Designing a minibinder against bacterial aspartate-ammonia lyase

The starting design is a helical minibinder of 92 residues that rests its second and third helices, and the loop between them, against bacterial aspartate-ammonia lyase.

Target sequence: MGKLPNNIVGVTGEYLVCAELGKKGILGLLTPKNNPLFDIVATSLDGKRSVAIQVKTMSNDNNQGWKLGKDICIKQNNDNLFVVLVNMKENENDFFIYQYDVLSERVEEVYNKYISTPKKNGSPRKDVNFRWFDFKEFTSDDYLRINNWGILGFD

Starting design: SQEEKENAEISAYEKELEALEALAKEDLDAEQPKELIKIVRALVDKMTAFFVNGAKYTRRLIRVFSKLQEIFEKAKKKLKKEEEKEKGKGKQ

Backbone model:
């Protein structure tokens, strides 16, 4: 299959998350495109619980993991803010669900290991504006988040 | 071949999953959910090490992770309910 534009991949991931929420009786509402903090407001049908979800979809031409901005490492101190990492596949999609600050800590751990480990030629690594979260860095706890929609707290 | 070795390893995980699915369905109410949690965690750790050591991210492997996650969460919920019942019985 050909490469999809990144903006299409991103918006498709948001729709996929809303679809999974809908299958569980959770209403997912896309925020206006100028909202910088989250992409979806998810609410129970009885209106008693609402959460905010940021969606990060793996680039169509990549199967190694997610390239995130450095701001993901800024904790939000909000137990009702979540991130869903989406790996979009032709027939079946993979979703990894995190409370925002949990993902922030995991990504910071990965980056701190990277920045503290010299290159193979011995030179120090340079600080960059990206944060990688690749499958090679996943722990068992990361894998147990797969399709774990219960983390959102609606059941 | 390397692909054949990986497929054999994944097939072994799929067999372990089948056994765990049967156990969880038949005996979850009669068995201790703590033991099921331990067994599922051990298998997930083995599969994580297999993947970290170079196995490809494949549909078969990920489906096993996903099904194990379902069993794990159901067992955790049952354990939480059992702990709440024990607190209610021991109420002072």
């Amino acid at each position: 299959m050909g490469k999809l534009p990144n903006n299409i991949v991103g918006v498709t991931g948001e729709y996929l998350v809303c679809a999974e929420l809908g299958k569980k009786g959770i209403l997912g509402l896309l925020t206006p495109k100028n909202n910088p903090l989250f992409d979806i407001v998810a609410t129970s049908l009885d209106g008693k619980r609402s959460v905010a979800i940021q969606v990060k979809t793996m680039s169509n031409d990549n199967n190694q993991g997610w390239k995130l901005g450095k701001d993901i490492c800024i904790k939000q101190n909000n137990d009702n803010l979540f991130v869903v990492l989406v790996n979009m596949k032709e027939n079946e999609n993979d979703f990894f669900i995190y409370q925002y600050d949990v993902l922030s800590e995991r990504v910071e751990e990965v980056y701190n290991k990277y920045i503290s480990t010299p290159k193979k030629n011995g030179s120090p690594r340079k600080d960059v504006n990206f944060r990688w979260f690749d499958f090679k860095e996943f722990t068992s706890d990361d894998y147990l988040r797969i399709n774990n929609w219960g983390i959102l707290g609606f059941d | 071949s390397q692909e054949e070795k990986e497929n054999a390893e994944i097939s072994a995980y799929e067999k372990e999953l089948e056994a765990l699915e049967a156990l969880a369905k038949e005996d979850l109410d009669a068995e201790q959910p703590k033991e099921l949690i331990k067994i599922v965690r051990a298998l997930v750790d083995k599969m994580t090490a297999f993947f970290v050591n170079g196995a490809k991210y494949t549909r078969r492997l990920i489906r096993v992770f996903s099904k194990l996650q379902e069993i794990f969460e159901k067992a955790k919920k049952k354990l939480k309910k059992e702990e709440e019942k024990e607190k209610g019985k021991g109420k002072q």

On binder helix 2, Arg41 forms a salt bridge with target Asp141, while Val44, Asp45, Thr48 and Phe51 lie along the target stretch from Phe135 to Leu144. Tyr57, in the binder's loop, reaches target Asn87, Asp94 and Phe135. Helix 3 runs from the target's acidic Glu92 and Asp94 past its Tyr143, Ile146 and Asn148.

All structures and outcomes here are computed, not measured, with each effect found by comparing predicted interfaces. Every variant mutates the template, meaning the best binder so far.

1. What happens with valine in place of Phe51, on helix 2? Predicted binding is probably reduced, and the template stays. The phenyl ring lies against target Phe135 and Tyr143, whereas the smaller valine only grazes Tyr143. Binder Tyr57 gains contact with that tyrosine but loses its hydrogen bonds to target Asn87 and Asp94, so this end of the interface may be less secure in this background.

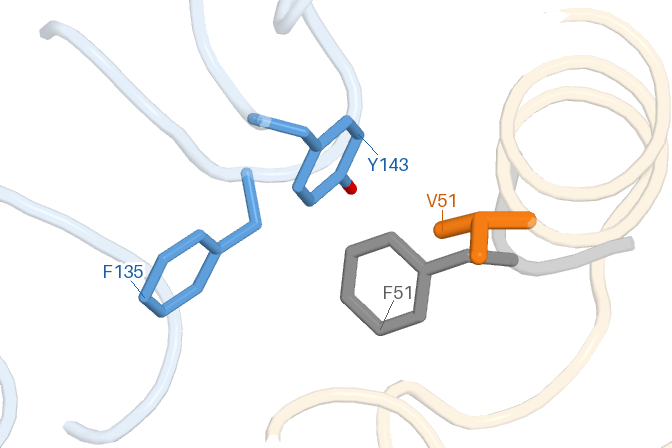
Valine in place of Phe51 beside target Phe135 and Tyr143, with the old side chain gray, the new one orange and target residues blue. These views use one predicted model apiece and draw its polar contacts as dashes; only those that persist from model to model count as bonds in the text.

2. How does the design fare with tyrosine in place of Arg63, on helix 3? The modelled interface deteriorates sharply, and the mutation is dropped. Arginine forms a salt bridge with target Glu92, which a neutral tyrosine cannot reproduce. That loss is a plausible cause, although the variant cannot be placed reliably on the target.

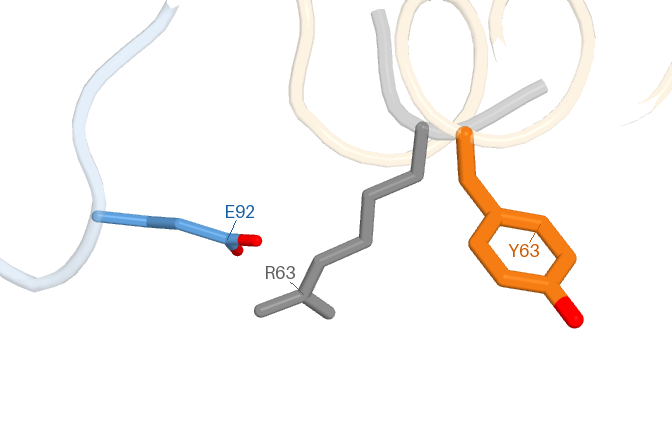
Tyrosine in place of Arg63, with target Glu92.

3. What does lysine in place of Arg41 do on helix 2? It greatly reduces predicted binding, so arginine stays. Arg41 pairs with target Asp141 and leans on Leu144; with lysine, the binder's position becomes uncertain. Since the charge is preserved, arginine's longer reach or broad guanidinium group may be what counts.

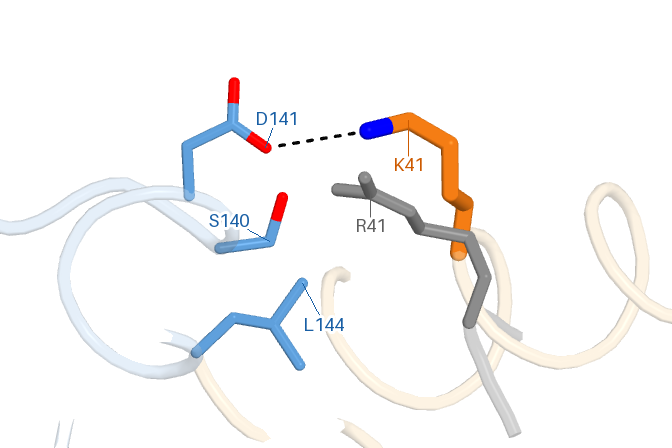
Lysine in place of Arg41, near target Ser140, Asp141 and Leu144.

4. What follows from histidine in place of Arg59 and tyrosine in place of Ile62, both on helix 3? The modelled interface deteriorates severely, and neither is kept. Arg59 contacts target Glu92 and forms a salt bridge with Asp94, while Ile62 only brushes the target. No dependable arrangement emerges for the variant. Lost charge or added bulk could be responsible, and the pair does not separate them.

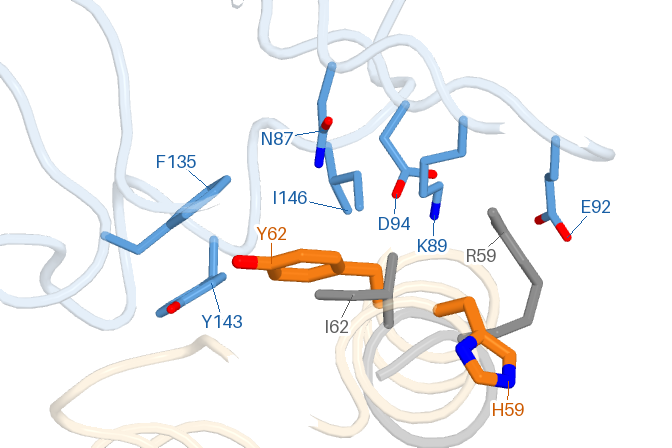
Histidine in place of Arg59 and tyrosine in place of Ile62, among target residues including Glu92, Asp94, Tyr143 and Ile146.

5. What about asparagine in place of both Asp45, on helix 2, and Glu73, on helix 3? Predicted binding is much reduced, leaving the template as it is. The original acids hydrogen-bond to target Ser140 and Asn148, respectively. Asparagine removes their charges and shortens the reach at position 73, but the variant's placement is too uncertain to show which change matters.

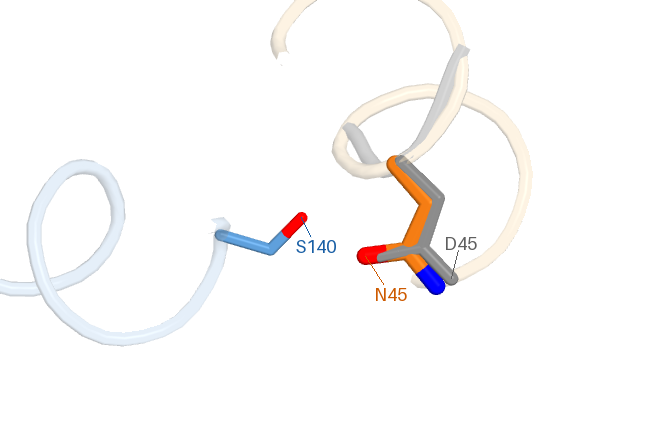
Asparagine in place of Asp45 near target Ser140, with the variant laid onto the earlier design's pose.

6. How does glutamine in place of Val52, on helix 2, affect the design? The modelled interface improves greatly, and this variant becomes the template. Valine scarcely reaches target Lys136 and Phe138. Glutamine is longer and ends in an amide, which hydrogen-bonds to the backbone of Phe138. The gain likely comes from turning a marginal contact into a specific polar anchor.

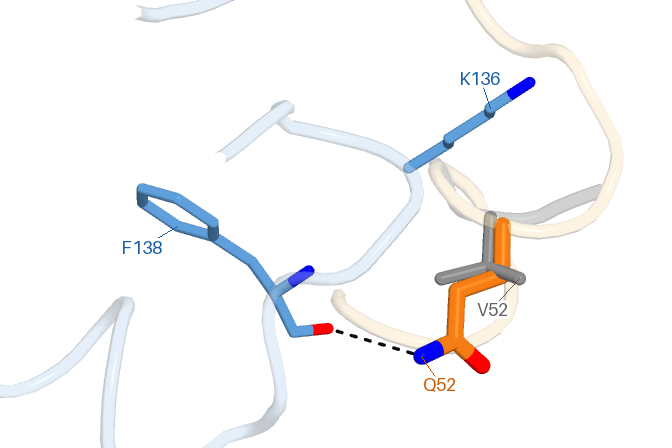
Glutamine in place of Val52, with target Lys136 and Phe138.

7. What happens with isoleucine in place of Tyr57, in the loop? Predicted binding is reduced, and tyrosine is retained. Isoleucine preserves the contact with target Phe135 but has no hydroxyl for the hydrogen bonds to Asn87 and Asp94. A hydrophobic side chain alone seems a poor substitute for a long aromatic one with a polar tip.

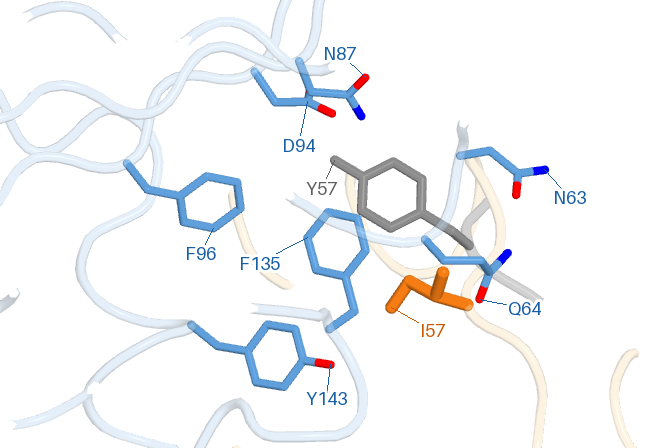
Isoleucine in place of Tyr57, among target residues including Asn87, Asp94 and Phe135.

8. What results from asparagine in place of the loop's Tyr57 together with tyrosine in place of Arg63 on helix 3? The modelled interface deteriorates, and both are set aside. Neither new residue holds a steady contact, so their former links to target Asn87, Asp94, Phe135 and Glu92 disappear. Binder Arg59 also loses target Glu92 and Asp94, and binder Gln69 its hydrogen bond to the target backbone. A regained contact between binder Phe51 and target Phe135 apparently cannot compensate.

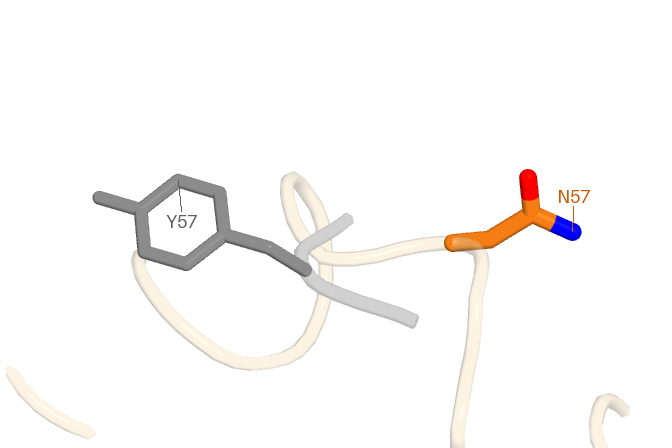
Asparagine in place of Tyr57, with the old binder laid onto the new pose.

9. How does leucine in place of Gln69 fare on helix 3? Predicted binding is strongly reduced, so glutamine remains. In the template it nestles against target Leu144 and Asn148 and hydrogen-bonds to the backbone of Ile146. Leucine's side chain cannot make that bond, which may explain why the variant finds no well-defined position.

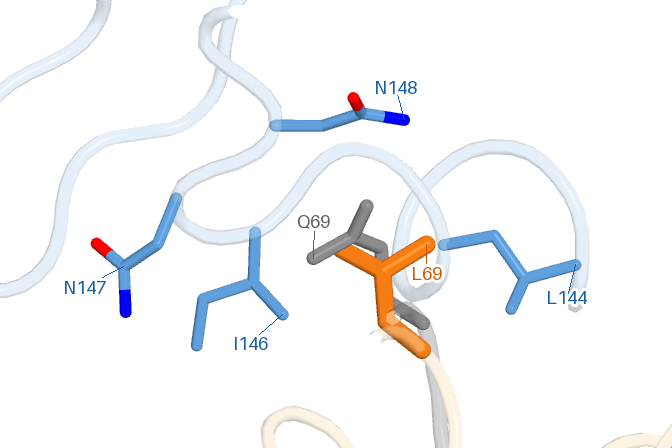
Leucine in place of Gln69, with target Leu144, Ile146, Asn147 and Asn148.

10. What is the effect of threonine in place of Val44, on helix 2, with lysine in place of Arg59, on helix 3? The modelled interface deteriorates markedly, and the template stands. Threonine keeps valine's contacts with target Ser140 and Leu144. Lysine forms its salt bridge with target Glu92 instead of Asp94, and binder Arg63 loses its own bridge to Glu92. This reshuffling may be costly, though a hydroxyl beside target Leu144 could also contribute.

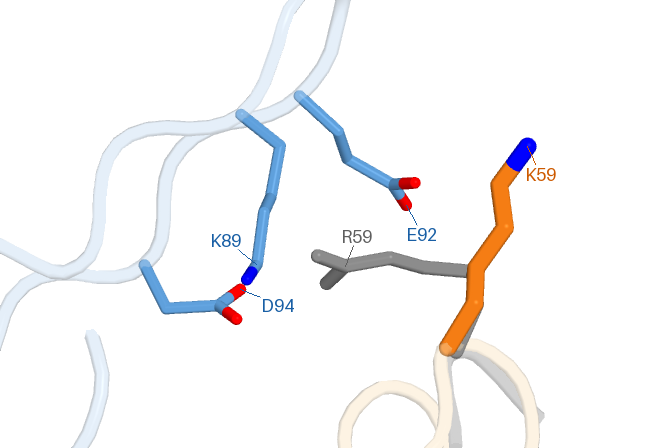
Lysine in place of Arg59, with target Lys89, Glu92 and Asp94.

11. What does isoleucine in place of Glu73 do on helix 3? It reduces predicted binding and is not carried forward. Isoleucine still touches target Asn148, but glutamate's hydrogen bond to it is gone. A branched, nonpolar group may be an unsuitable neighbour for that amide.

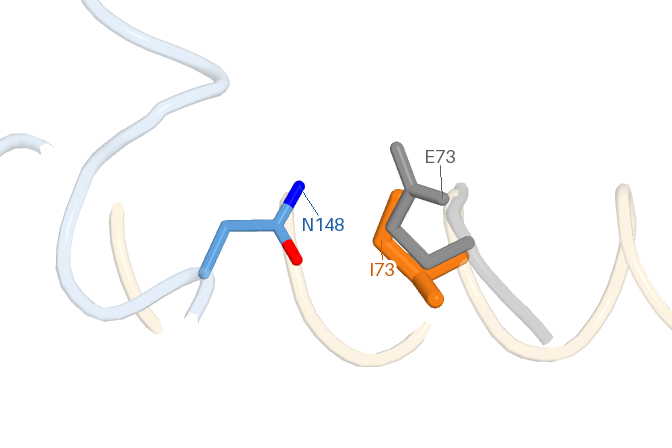
Isoleucine in place of Glu73, with target Asn148.

12. What if helix 2 carries histidine in place of Val44 and tryptophan in place of Phe51? The modelled interface deteriorates greatly, and the pair is discarded. Val44 fits against target Ser140 and Leu144, and binder Phe51 against target Tyr143. Both replacements are larger, so crowding is possible, but there is no trustworthy model of the complex to implicate either one.

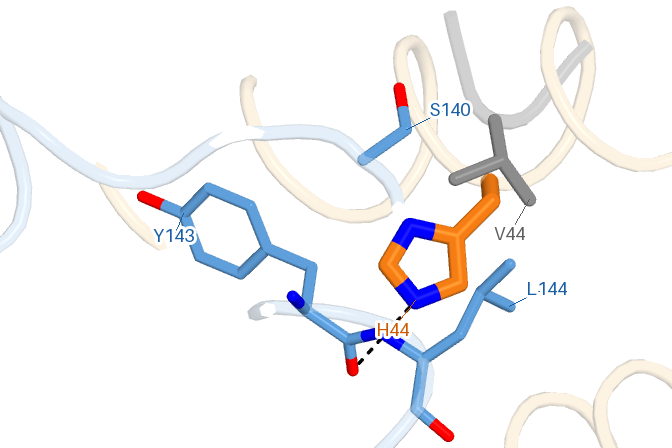
Histidine in place of Val44, with target Ser140, Tyr143 and Leu144.

13. How does the design respond to aspartate in place of Tyr57, in the loop? Predicted binding is reduced, and the template is kept. The short acid makes no lasting contact with target Asn87, Asp94 or Phe135. Binder Ile62 gains contact with target Tyr143, but binder Arg59 loses its bridge to Asp94. As with isoleucine and asparagine, the missing reach of tyrosine is a likely factor.

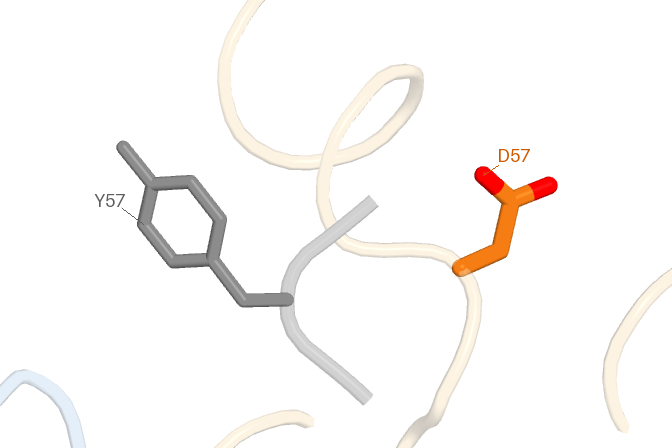
Aspartate in place of Tyr57, with the old binder laid onto the new pose.

14. What comes of leucine in place of Arg59 and arginine in place of Ile62, both on helix 3? The modelled interface deteriorates, so neither is adopted. Leucine only skims target Glu92, while the new arginine forms salt bridges with Glu92 and Asp94 and hydrogen-bonds to the backbone of Asn93. Elsewhere, binder Tyr57 loses its bond to target Asn87, and binder Gln69 switches its bond from target Ile146 to Asn148. Where the positive charge comes from may matter as much as its presence.

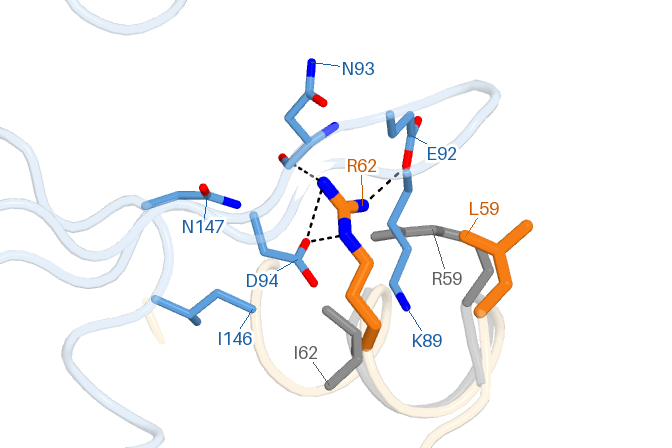
Leucine in place of Arg59 and arginine in place of Ile62, near target residues including Glu92, Asn93 and Asp94.

15. What does valine in place of Phe51 do on helix 2 of the present template? Predicted binding is improved, and the variant becomes the template. The ring's packing against target Tyr143 gives way to light contact with Phe135 and Tyr143, and binder Phe65 gains contact with target Ile146. Binder Tyr57 again loses its hydrogen bonds, so the contacts do not fully explain the gain. Only Gln52 distinguishes this from variant 1, suggesting that its anchor changes what suits the neighbouring position.

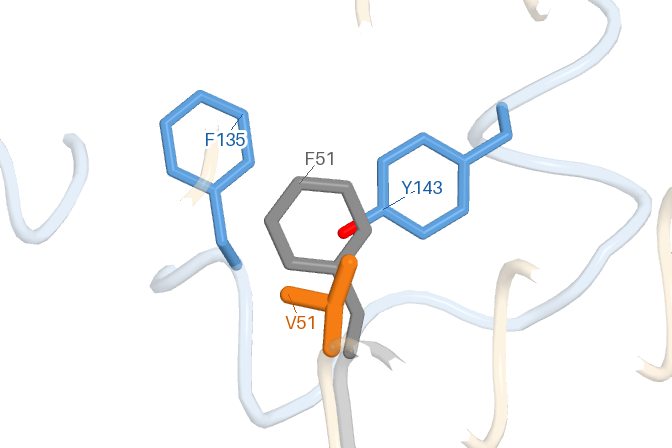
Valine in place of Phe51, with target Phe135 and Tyr143.

16. What about methionine in place of Phe65, on helix 3? Predicted binding is essentially unchanged, and phenylalanine stays. Methionine keeps the contact with target Tyr143 but not Ile146. Meanwhile, binder Ile62 meets Tyr143, and binder Tyr57 recovers its bond to target Asp94. A flexible hydrophobic side chain appears to serve about as well as a ring.

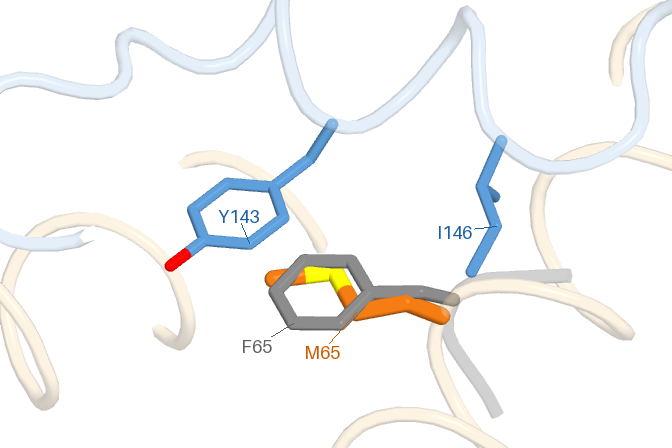
Methionine in place of Phe65, with target Tyr143 and Ile146.

17. What happens with tyrosine in place of Pro33 and lysine in place of Ile39, both on helix 2? The modelled interface improves, and both join the template. Neither position steadily contacts the target, before or after. Binder Arg41 gains contact with target Leu144 and binder Tyr57 bonds to target Asp94, while binder Phe65 loses target Ile146. The effect is presumably indirect, perhaps through the shape of the helix, and cannot be assigned to either mutation.

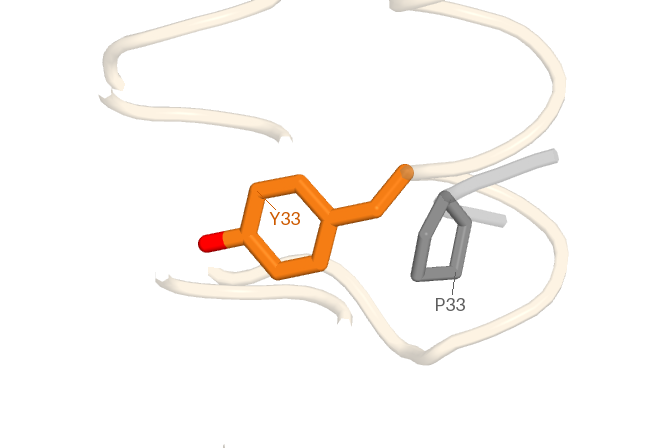
Tyrosine in place of Pro33 on the binder.

18. How does serine in place of Glu73 fare on helix 3? The modelled interface holds about level, and the template keeps glutamate. Serine hardly reaches target Asn148, so glutamate's hydrogen bond there seems dispensable in this background. Isoleucine's earlier cost may therefore reflect its nonpolar bulk more than the lost bond.

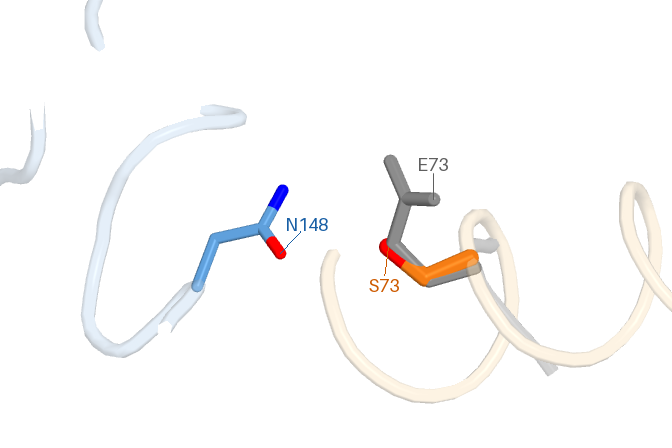
Serine in place of Glu73, with target Asn148.

The best design overall is variant 17, which carries Tyr33, Lys39, Val51 and Gln52. Its interface is modelled with confidence, and its predicted binding is greatly improved over the start.

Final design: SQEEKENAEISAYEKELEALEALAKEDLDAEQYKELIKKVRALVDKMTAFVQNGAKYTRRLIRVFSKLQEIFEKAKKKLKKEEEKEKGKGKQ

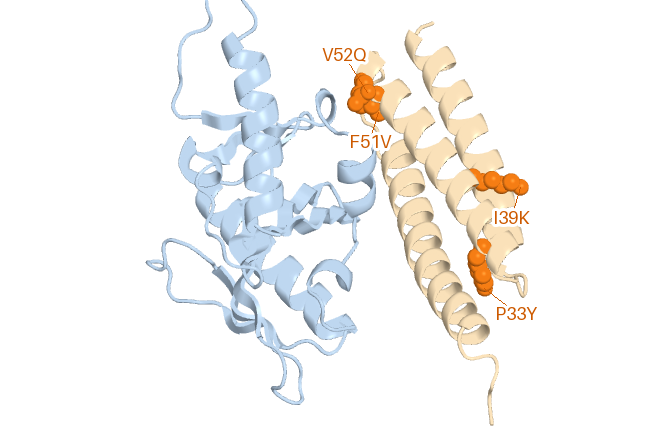
The whole final complex, with the target pale blue, the binder pale orange and the side chains that differ from the start as orange spheres.

On binder helix 2, the predictions favor arginine at 41 for target Asp141 and glutamine at 52 for the backbone of target Phe138. With that glutamine present, they prefer valine to phenylalanine at 51. The best design also keeps compact Val44 and hydrogen-bonding Asp45 and Thr48 around target Ser140, though none is varied alone, and it benefits from Tyr33 and Lys39 together outside the interface.

In the binder's loop and helix 3, the predictions favor tyrosine at 57, arginines at 59 and 63 facing target Glu92 and Asp94, and glutamine at 69 for the backbone of target Ile146. Position 65 accepts phenylalanine or methionine against target Tyr143, and position 73 accepts glutamate or serine. The predictions argue against replacing the interface arginines, even with lysine, shortening the side chain at 57, putting nonpolar residues at 69 or 73, or enlarging 44 and 51 together.